Designing a nanobody against RPB4

How do you grip a surface on which oily side chains lie right beside charged ones? Covering a hydrophobic patch is usually favorable, but covering a charge takes away its water, and the binder has to offer something in return. That is the problem posed by our site on RPB4, a subunit of RNA polymerase II, here from Ecdysozoa. All the structures and binding effects that follow are predicted by computation, and none has been measured.

The target sequence is: MVLEFENAETLLISEVHMLLEHRKDQNESAEDEQEFSDVFMKTLTYTDRFRKFKNKETISAVRNLLMQTKKLHKFELAAIANLCPETTEEAKSLIPSLEGRFEDEELQAILDDIQTKRSIQY

The starting nanobody is: QVQLQESGGGLVQAGGSLRLSCAASGSDVILVNGGWYRQAPGKQRELVAAISFYDDTKYANSVKGRFTISRDNAANTVYLQMNSLKPEDTAVYYCNVNVFRDLRIEPGYWGQGTQVTVSS

A model of the two together, with the target as the first chain:
Amino acid sequence: MVLEFENAETLLISEVHMLLEHRKDQNESAEDEQEFSDVFMKTLTYTDRFRKFKNKETISAVRNLLMQTKKLHKFELAAIANLCPETTEEAKSLIPSLEGRFEDEELQAILDDIQTKRSIQY
Amino acid sequence: QVQLQESGGGLVQAGGSLRLSCAASGSDVILVNGGWYRQAPGKQRELVAAISFYDDTKYANSVKGRFTISRDNAANTVYLQMNSLKPEDTAVYYCNVNVFRDLRIEPGYWGQGTQVTVSS
């Protein structure tokens, strides 16, 4: 039996940031506060700069939307969520493996739903 | 090193309840996905319940409505509340978790198992 959650092994930039923030919050609450490495702090800053989704609820909604599509490979799911292309032309240019596997209307609807989730997150 | 501490098993009469706990510890460890599996004598290990970092849950049909999986992210702990226990629930219960460490999700870690015995 393979856990459904094994399909989440590929992390989104937004998810890396969320996990690093959570680790930082745990450390501040611990009796024994630890210093974070330069790599940790630079990664936190980088992922903050490039994340497309800012809260757990939005990240979850986007991941669920993309997983429900069932036609996306794990790489394609992550690329769409990290890059957030606005049009099917842009998506297929960035992710050539999408070509021939989606109707343009179907793919565009997915991309539009992601943009809606981005615009209302907070 | 990631370490799992399982607790909460034991002997209980049919209709009773138990709560299993699985705490993950280690340097820079964040519990991402957690789940409980069980294996009765002579049977294959089967998924009982799973929970994601997003609190999405999944249950085996045989336990829906009786078992509840939950998590405490501050404590890196997954819980399984088992109510209305039946003799058929008798098995060794294993925690399985994925953790985030070193900027990646590591392969699942298994607990040592805890015996749950439900007498009639």

Residues are numbered sequentially along each chain, with no antibody numbering scheme. The target offers a loop carrying L3, E4, F5 and E6, and a helical surface where M18, L19 and L20 sit among E15, H22, R23 and K56. Each candidate makes one edit to the current lead, the best design so far, and is judged against it.

Candidate 1. We begin with Y to K at position 54, in CDR2. The tyrosine hydrogen-bonds to the target's E15 and rests against its M18, K56, I59 and S60. The predicted effect is strongly negative, and the starting design remains the current lead. The modelled complex is too uncertain for us to read any new contacts. Lysine might in principle pair with E15, but a thin, charged chain is probably a poor substitute for a broad ring.

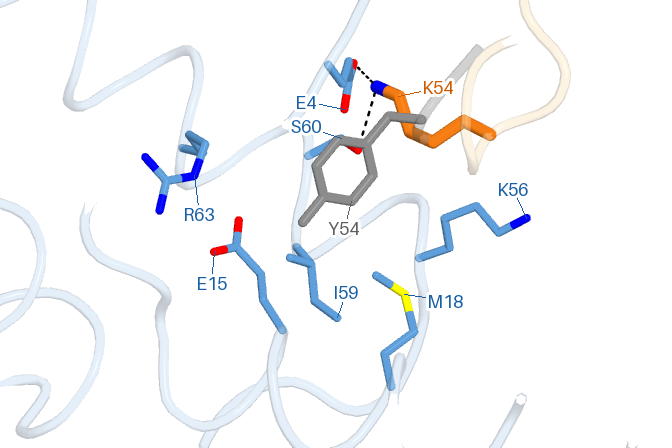
Y to K at position 54 near the target's E15, M18, K56 and I59, with the old side chain gray, the new one orange and target residues blue. In every panel, a dashed line is a polar contact in that particular model; the discussion ignores those that don't recur across predictions.

Candidate 2. In CDR1, the edit is I to V at position 30, where isoleucine lies against the target's H22 and R23. Here the predicted effect is positive, and the valine is carried forward. It touches the same residues, so the contacts do not explain the gain. Perhaps a branched side chain that is one carbon smaller fits more comfortably against the helix.

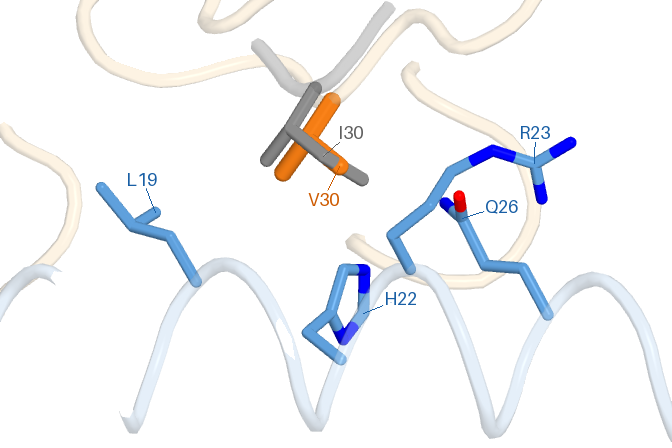
I to V at position 30, with the target's L19, H22, R23 and Q26.

Candidate 3. Next comes D to E at position 55, a CDR2 aspartate that forms a salt bridge with the target's K56. The predicted effect is neutral, so the current lead keeps its aspartate. Glutamate only grazes K56, and the binder's F53 loses its backbone hydrogen bond to that lysine. Since the charge is preserved and little changes overall, the exact geometry of this pairing seems to matter little.

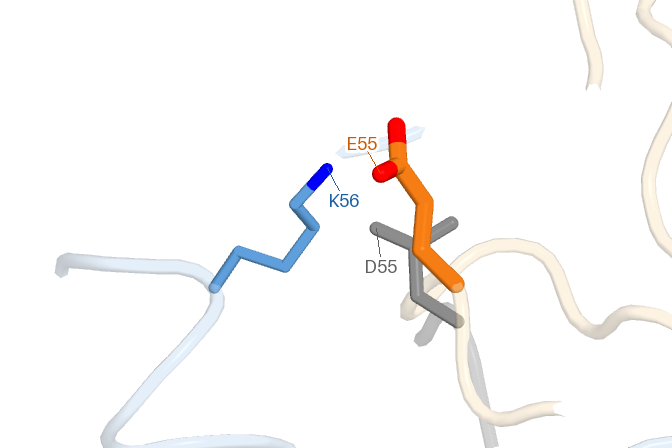
D to E at position 55, beside the target's K56.

Candidate 4. We return to Y to K at position 54, now with V30 in the binder. The tyrosine still bonds to the target's E15 and contacts M18, K56, I59 and S60. The predicted effect is negative, and the edit is dropped. The lysine ends up near the target's R63, positive beside positive, and the nanobody shifts. Its D28 leaves the target's R23 for S37 and F40, while its V30 loses the target's H22. Repulsion may add to the cost of removing the ring.

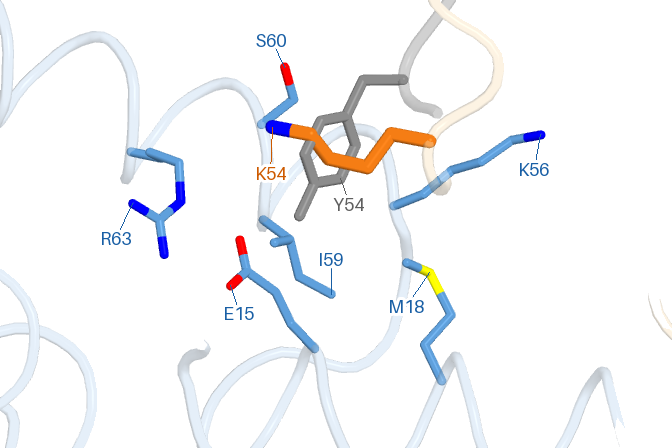
Y to K at position 54, with the target's E15, M18, K56, I59, S60 and R63.

Candidate 5. Now take V to Y at position 29, in CDR1, where valine only brushes the target's R23 and Q26. This edit has a positive predicted effect and enters the current lead. The tyrosine makes equally faint contact, but its surroundings change. The binder's S27 gains a backbone hydrogen bond to the target's R23, the binder's D28 loses its salt bridge there, and framework N73 loses backbone hydrogen bonds to the target's H22 and Q26. The benefit may therefore be indirect, coming from the way the loop settles.

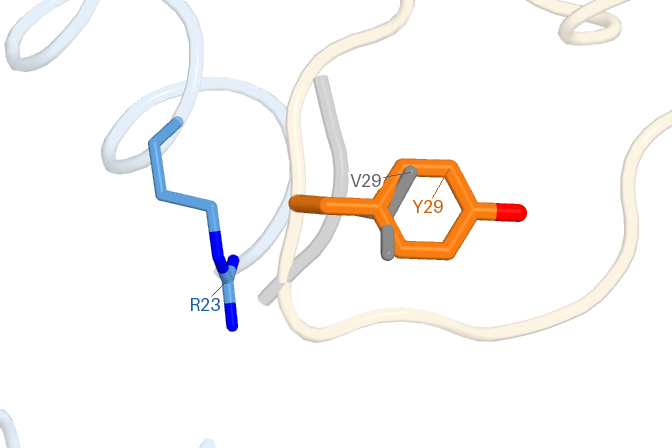
V to Y at position 29, near the target's R23.

Candidate 6. Consider F to Y at position 53, in CDR2. The phenylalanine sits against the target's M18, L19, H22 and K56, with a backbone hydrogen bond to K56. The predicted effect is positive, and Y53 is kept. All those contacts survive, and the tyrosine adds a hydrogen bond to H22. That is the likely source of the gain: the ring still covers the hydrophobic patch, while its hydroxyl finds a polar partner at the edge.

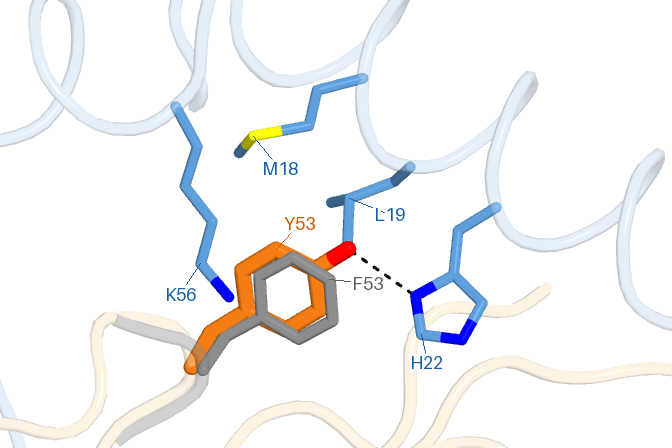
F to Y at position 53, among the target's M18, L19, H22 and K56.

Candidate 7. The edit is N to V at position 33, a CDR1 asparagine in contact with the target's F5. With a positive predicted effect, this candidate becomes the current lead. Valine touches both F5 and E6. Along the same binder loop, V30 and V32 now reach the target's L19, and Y29 gains a backbone hydrogen bond to the target's Q26. A nonpolar side chain probably suits the phenyl ring better than an amide does, and it may help seat the whole loop.

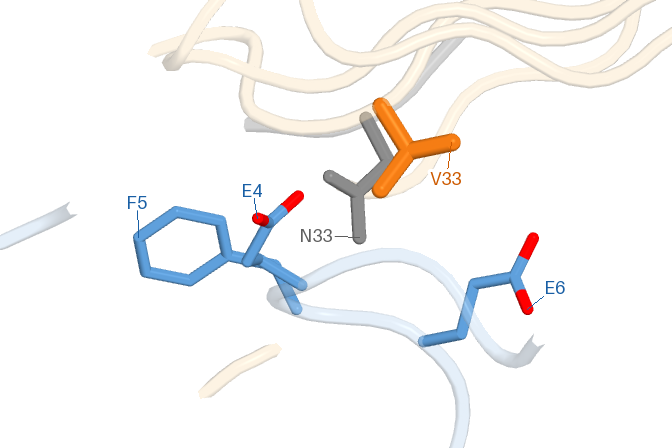
N to V at position 33, with the target's E4, F5 and E6.

Candidate 8. We test Y to K at position 54 in this updated setting. The tyrosine now touches the target's E4 and F5 as well as M18, K56, I59 and S60, and still bonds to E15. The effect is predicted to be strongly negative, so tyrosine stays. Lysine retains only M18 and K56, and the binder moves. Framework N73 and N76 gain hydrogen bonds to the target's Q26, but CDR1 loses its hold on that residue and on L19. The ring appears to help position the entire nanobody.

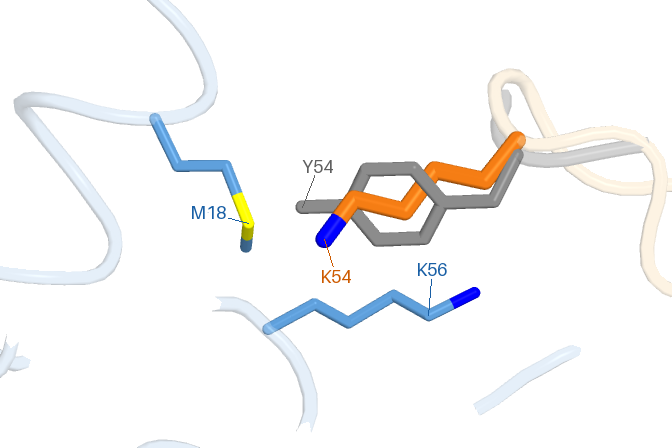
Y to K at position 54, with the target's M18 and K56 and the old binder superimposed on the new pose.

Candidate 9. Back in CDR1, we have Y to I at position 29, whose backbone hydrogen-bonds to the target's Q26. The predicted effect is negative, leaving the current lead as it is. Isoleucine only skims the target's R23 and Q26. The binder's S27 loses its bond to R23, and its V30 and V32 come away from the target's L19. Salt bridges return from the binder's D28 and D55 to the target's R23 and K56, respectively, without making up the loss. Isoleucine and the original valine both branch close to the backbone, which may favor a less suitable loop shape.

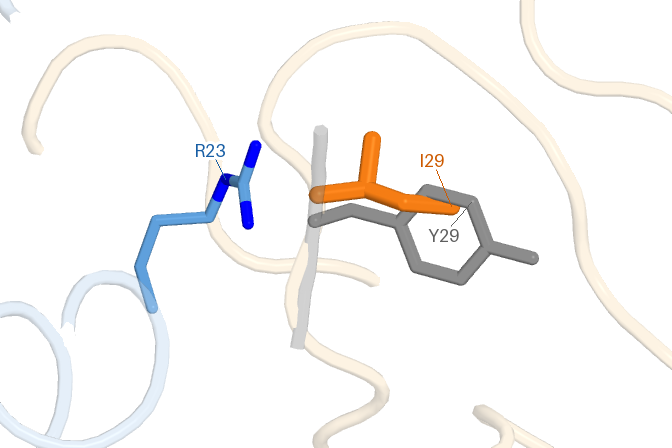
Y to I at position 29, near the target's R23.

Candidate 10. Here is D to M at position 56 of the binder, in CDR2. The aspartate touches the target's E4, placing like charges close together. For this edit the predicted effect is negative, and the aspartate is retained. Methionine still touches E4, while the binder's S52 trades its packing against E4 for the target's L3. Removing a repulsion would ordinarily help, and the contacts give no clear explanation. This spot may simply prefer a short, polar side chain.

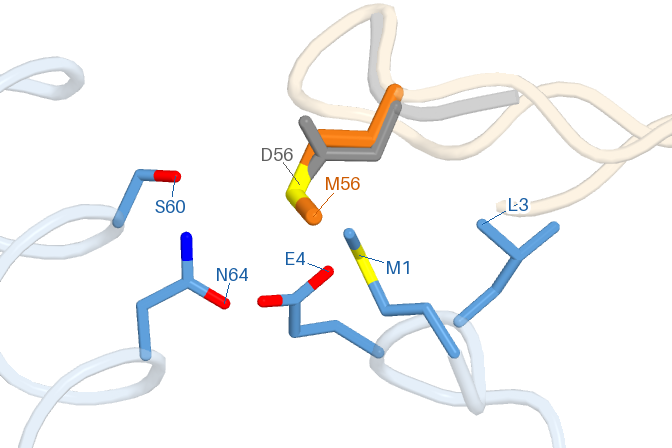
D to M at binder position 56, with the target's M1, L3, E4, S60 and N64.

Candidate 11. We move to V to D at position 33, where the CDR1 valine rests against the target's F5 and E6. The predicted effect is negative, and valine remains. Aspartate contacts the target's V2 instead. The binder also loses the hydrogen bonds from its Y29 to Q26 and its S52 to E4, along with the contact from its V30 to L19. A carboxylate is probably unwelcome beside an aromatic ring and an acidic loop, consistent with valine also outperforming asparagine.

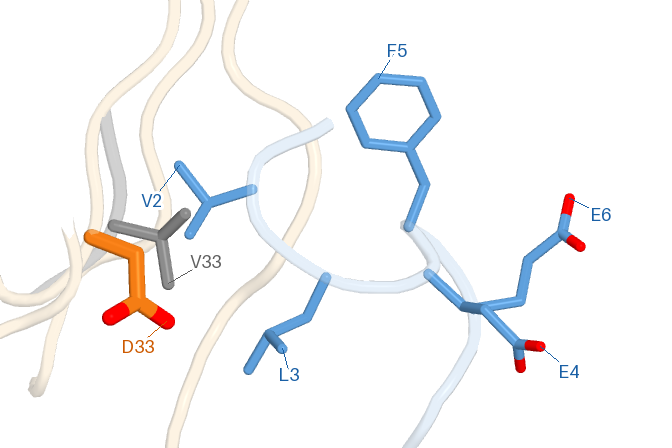
V to D at position 33, alongside the target's V2, L3, E4, F5 and E6.

Candidate 12. In CDR3, the edit is L to F at position 103, a leucine nestled against the target's L20 and T43. The predicted effect comes out neutral, and the current lead is unchanged. Phenylalanine keeps those contacts and extends to the target's V39 and F40. There is apparently room for a ring, but leucine may already supply most of the useful hydrophobic cover.

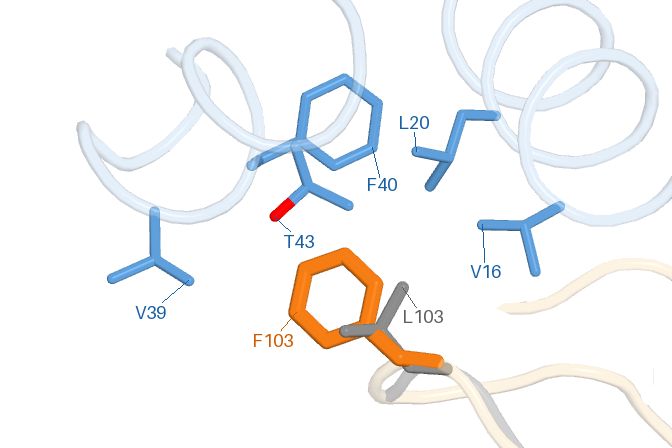
L to F at position 103, with the target's V16, L20, V39, F40 and T43.

Candidate 13. Now consider Y to L at position 54, replacing the ring that bonds to the target's E15 and touches E4, F5, M18, K56, I59 and S60. The predicted effect is strongly negative, and we keep tyrosine. Leucine preserves M18, K56, I59 and S60 but loses E4, F5 and the E15 bond. New links from the binder's D55 and D56 to the target's K56 and S60 do not compensate. Since an uncharged replacement also fares badly, lysine's charge is unlikely to be the whole story. The ring's reach, its hydroxyl or both probably matter.

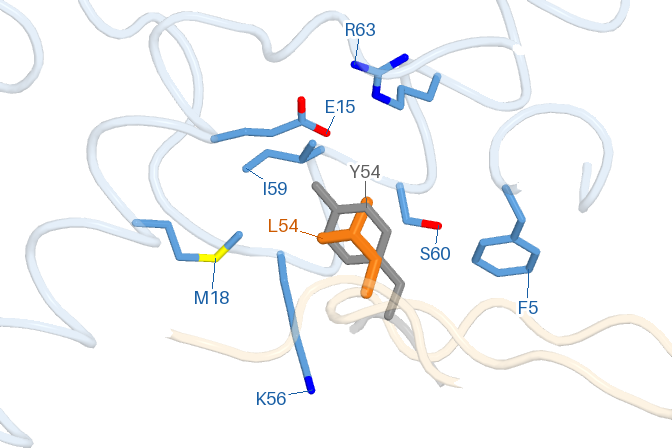
Y to L at position 54, with the target's F5, E15, M18, K56, I59, S60 and R63.

Candidate 14. The edit is T to A at position 57, a CDR2 threonine in faint contact with the target's L3. We get a neutral predicted effect, and threonine stays in the current lead. Alanine just grazes the target's M1 and L3, suggesting that this position contributes little to the interface.

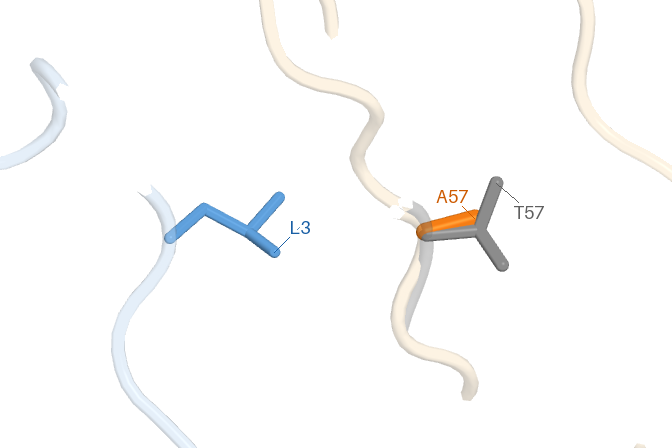
T to A at position 57, near the target's L3.

Candidate 15. Take A to D at position 50, in CDR2, where alanine lightly touches the target's L3 and E6. Its predicted effect is negative, so the edit is set aside. Aspartate presses against L3, while the binder's V30 and V32 lose the target's L19 and its V33 loses F5. A larger, negative side chain near a leucine and a glutamate plausibly unsettles the neighboring CDR1.

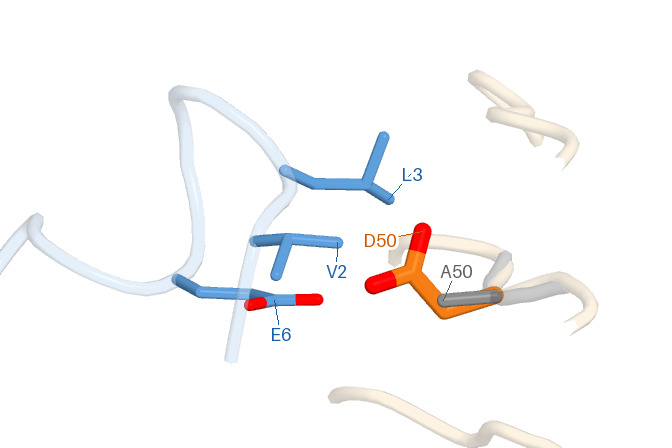
A to D at position 50, with the target's V2, L3 and E6.

The best design overall is candidate 7, which combines V to Y at position 29, I to V at position 30, N to V at position 33 and F to Y at position 53. It is predicted to be far better than the start, and its interface is modelled with confidence.

Its sequence is: QVQLQESGGGLVQAGGSLRLSCAASGSDYVLVVGGWYRQAPGKQRELVAAISYYDDTKYANSVKGRFTISRDNAANTVYLQMNSLKPEDTAVYYCNVNVFRDLRIEPGYWGQGTQVTVSS

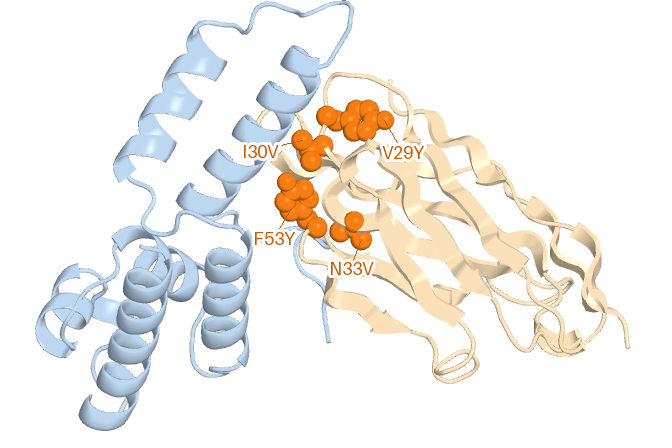
The whole final complex, with the target pale blue, the binder pale orange and side chains that differ from the start shown as orange spheres.

So what does this target want? The predictions favor tyrosines at binder positions 53 and 54, covering the surface around the target's M18 and hydrogen-bonding to its H22 and E15, respectively. In CDR1 they favor small hydrophobic side chains, with valine at 30 against the target's L19, H22 and R23 and valine at 33 against its F5. Tyrosine is preferred at 29, probably for its effect on the loop. In CDR3, F100 and I105, neither of them varied here, cover the target's L11, and position 103 accepts leucine or phenylalanine against its L20.

The predictions disfavor lysine or leucine at binder position 54, isoleucine at 29, methionine at 56, and aspartate at 33 or 50, beside the target's acidic loop. Salt bridges to the target's R23 and K56 appear dispensable. What the predictions favor most consistently is well-seated hydrophobic contact, with hydrogen bonds to the polar residues along its edge.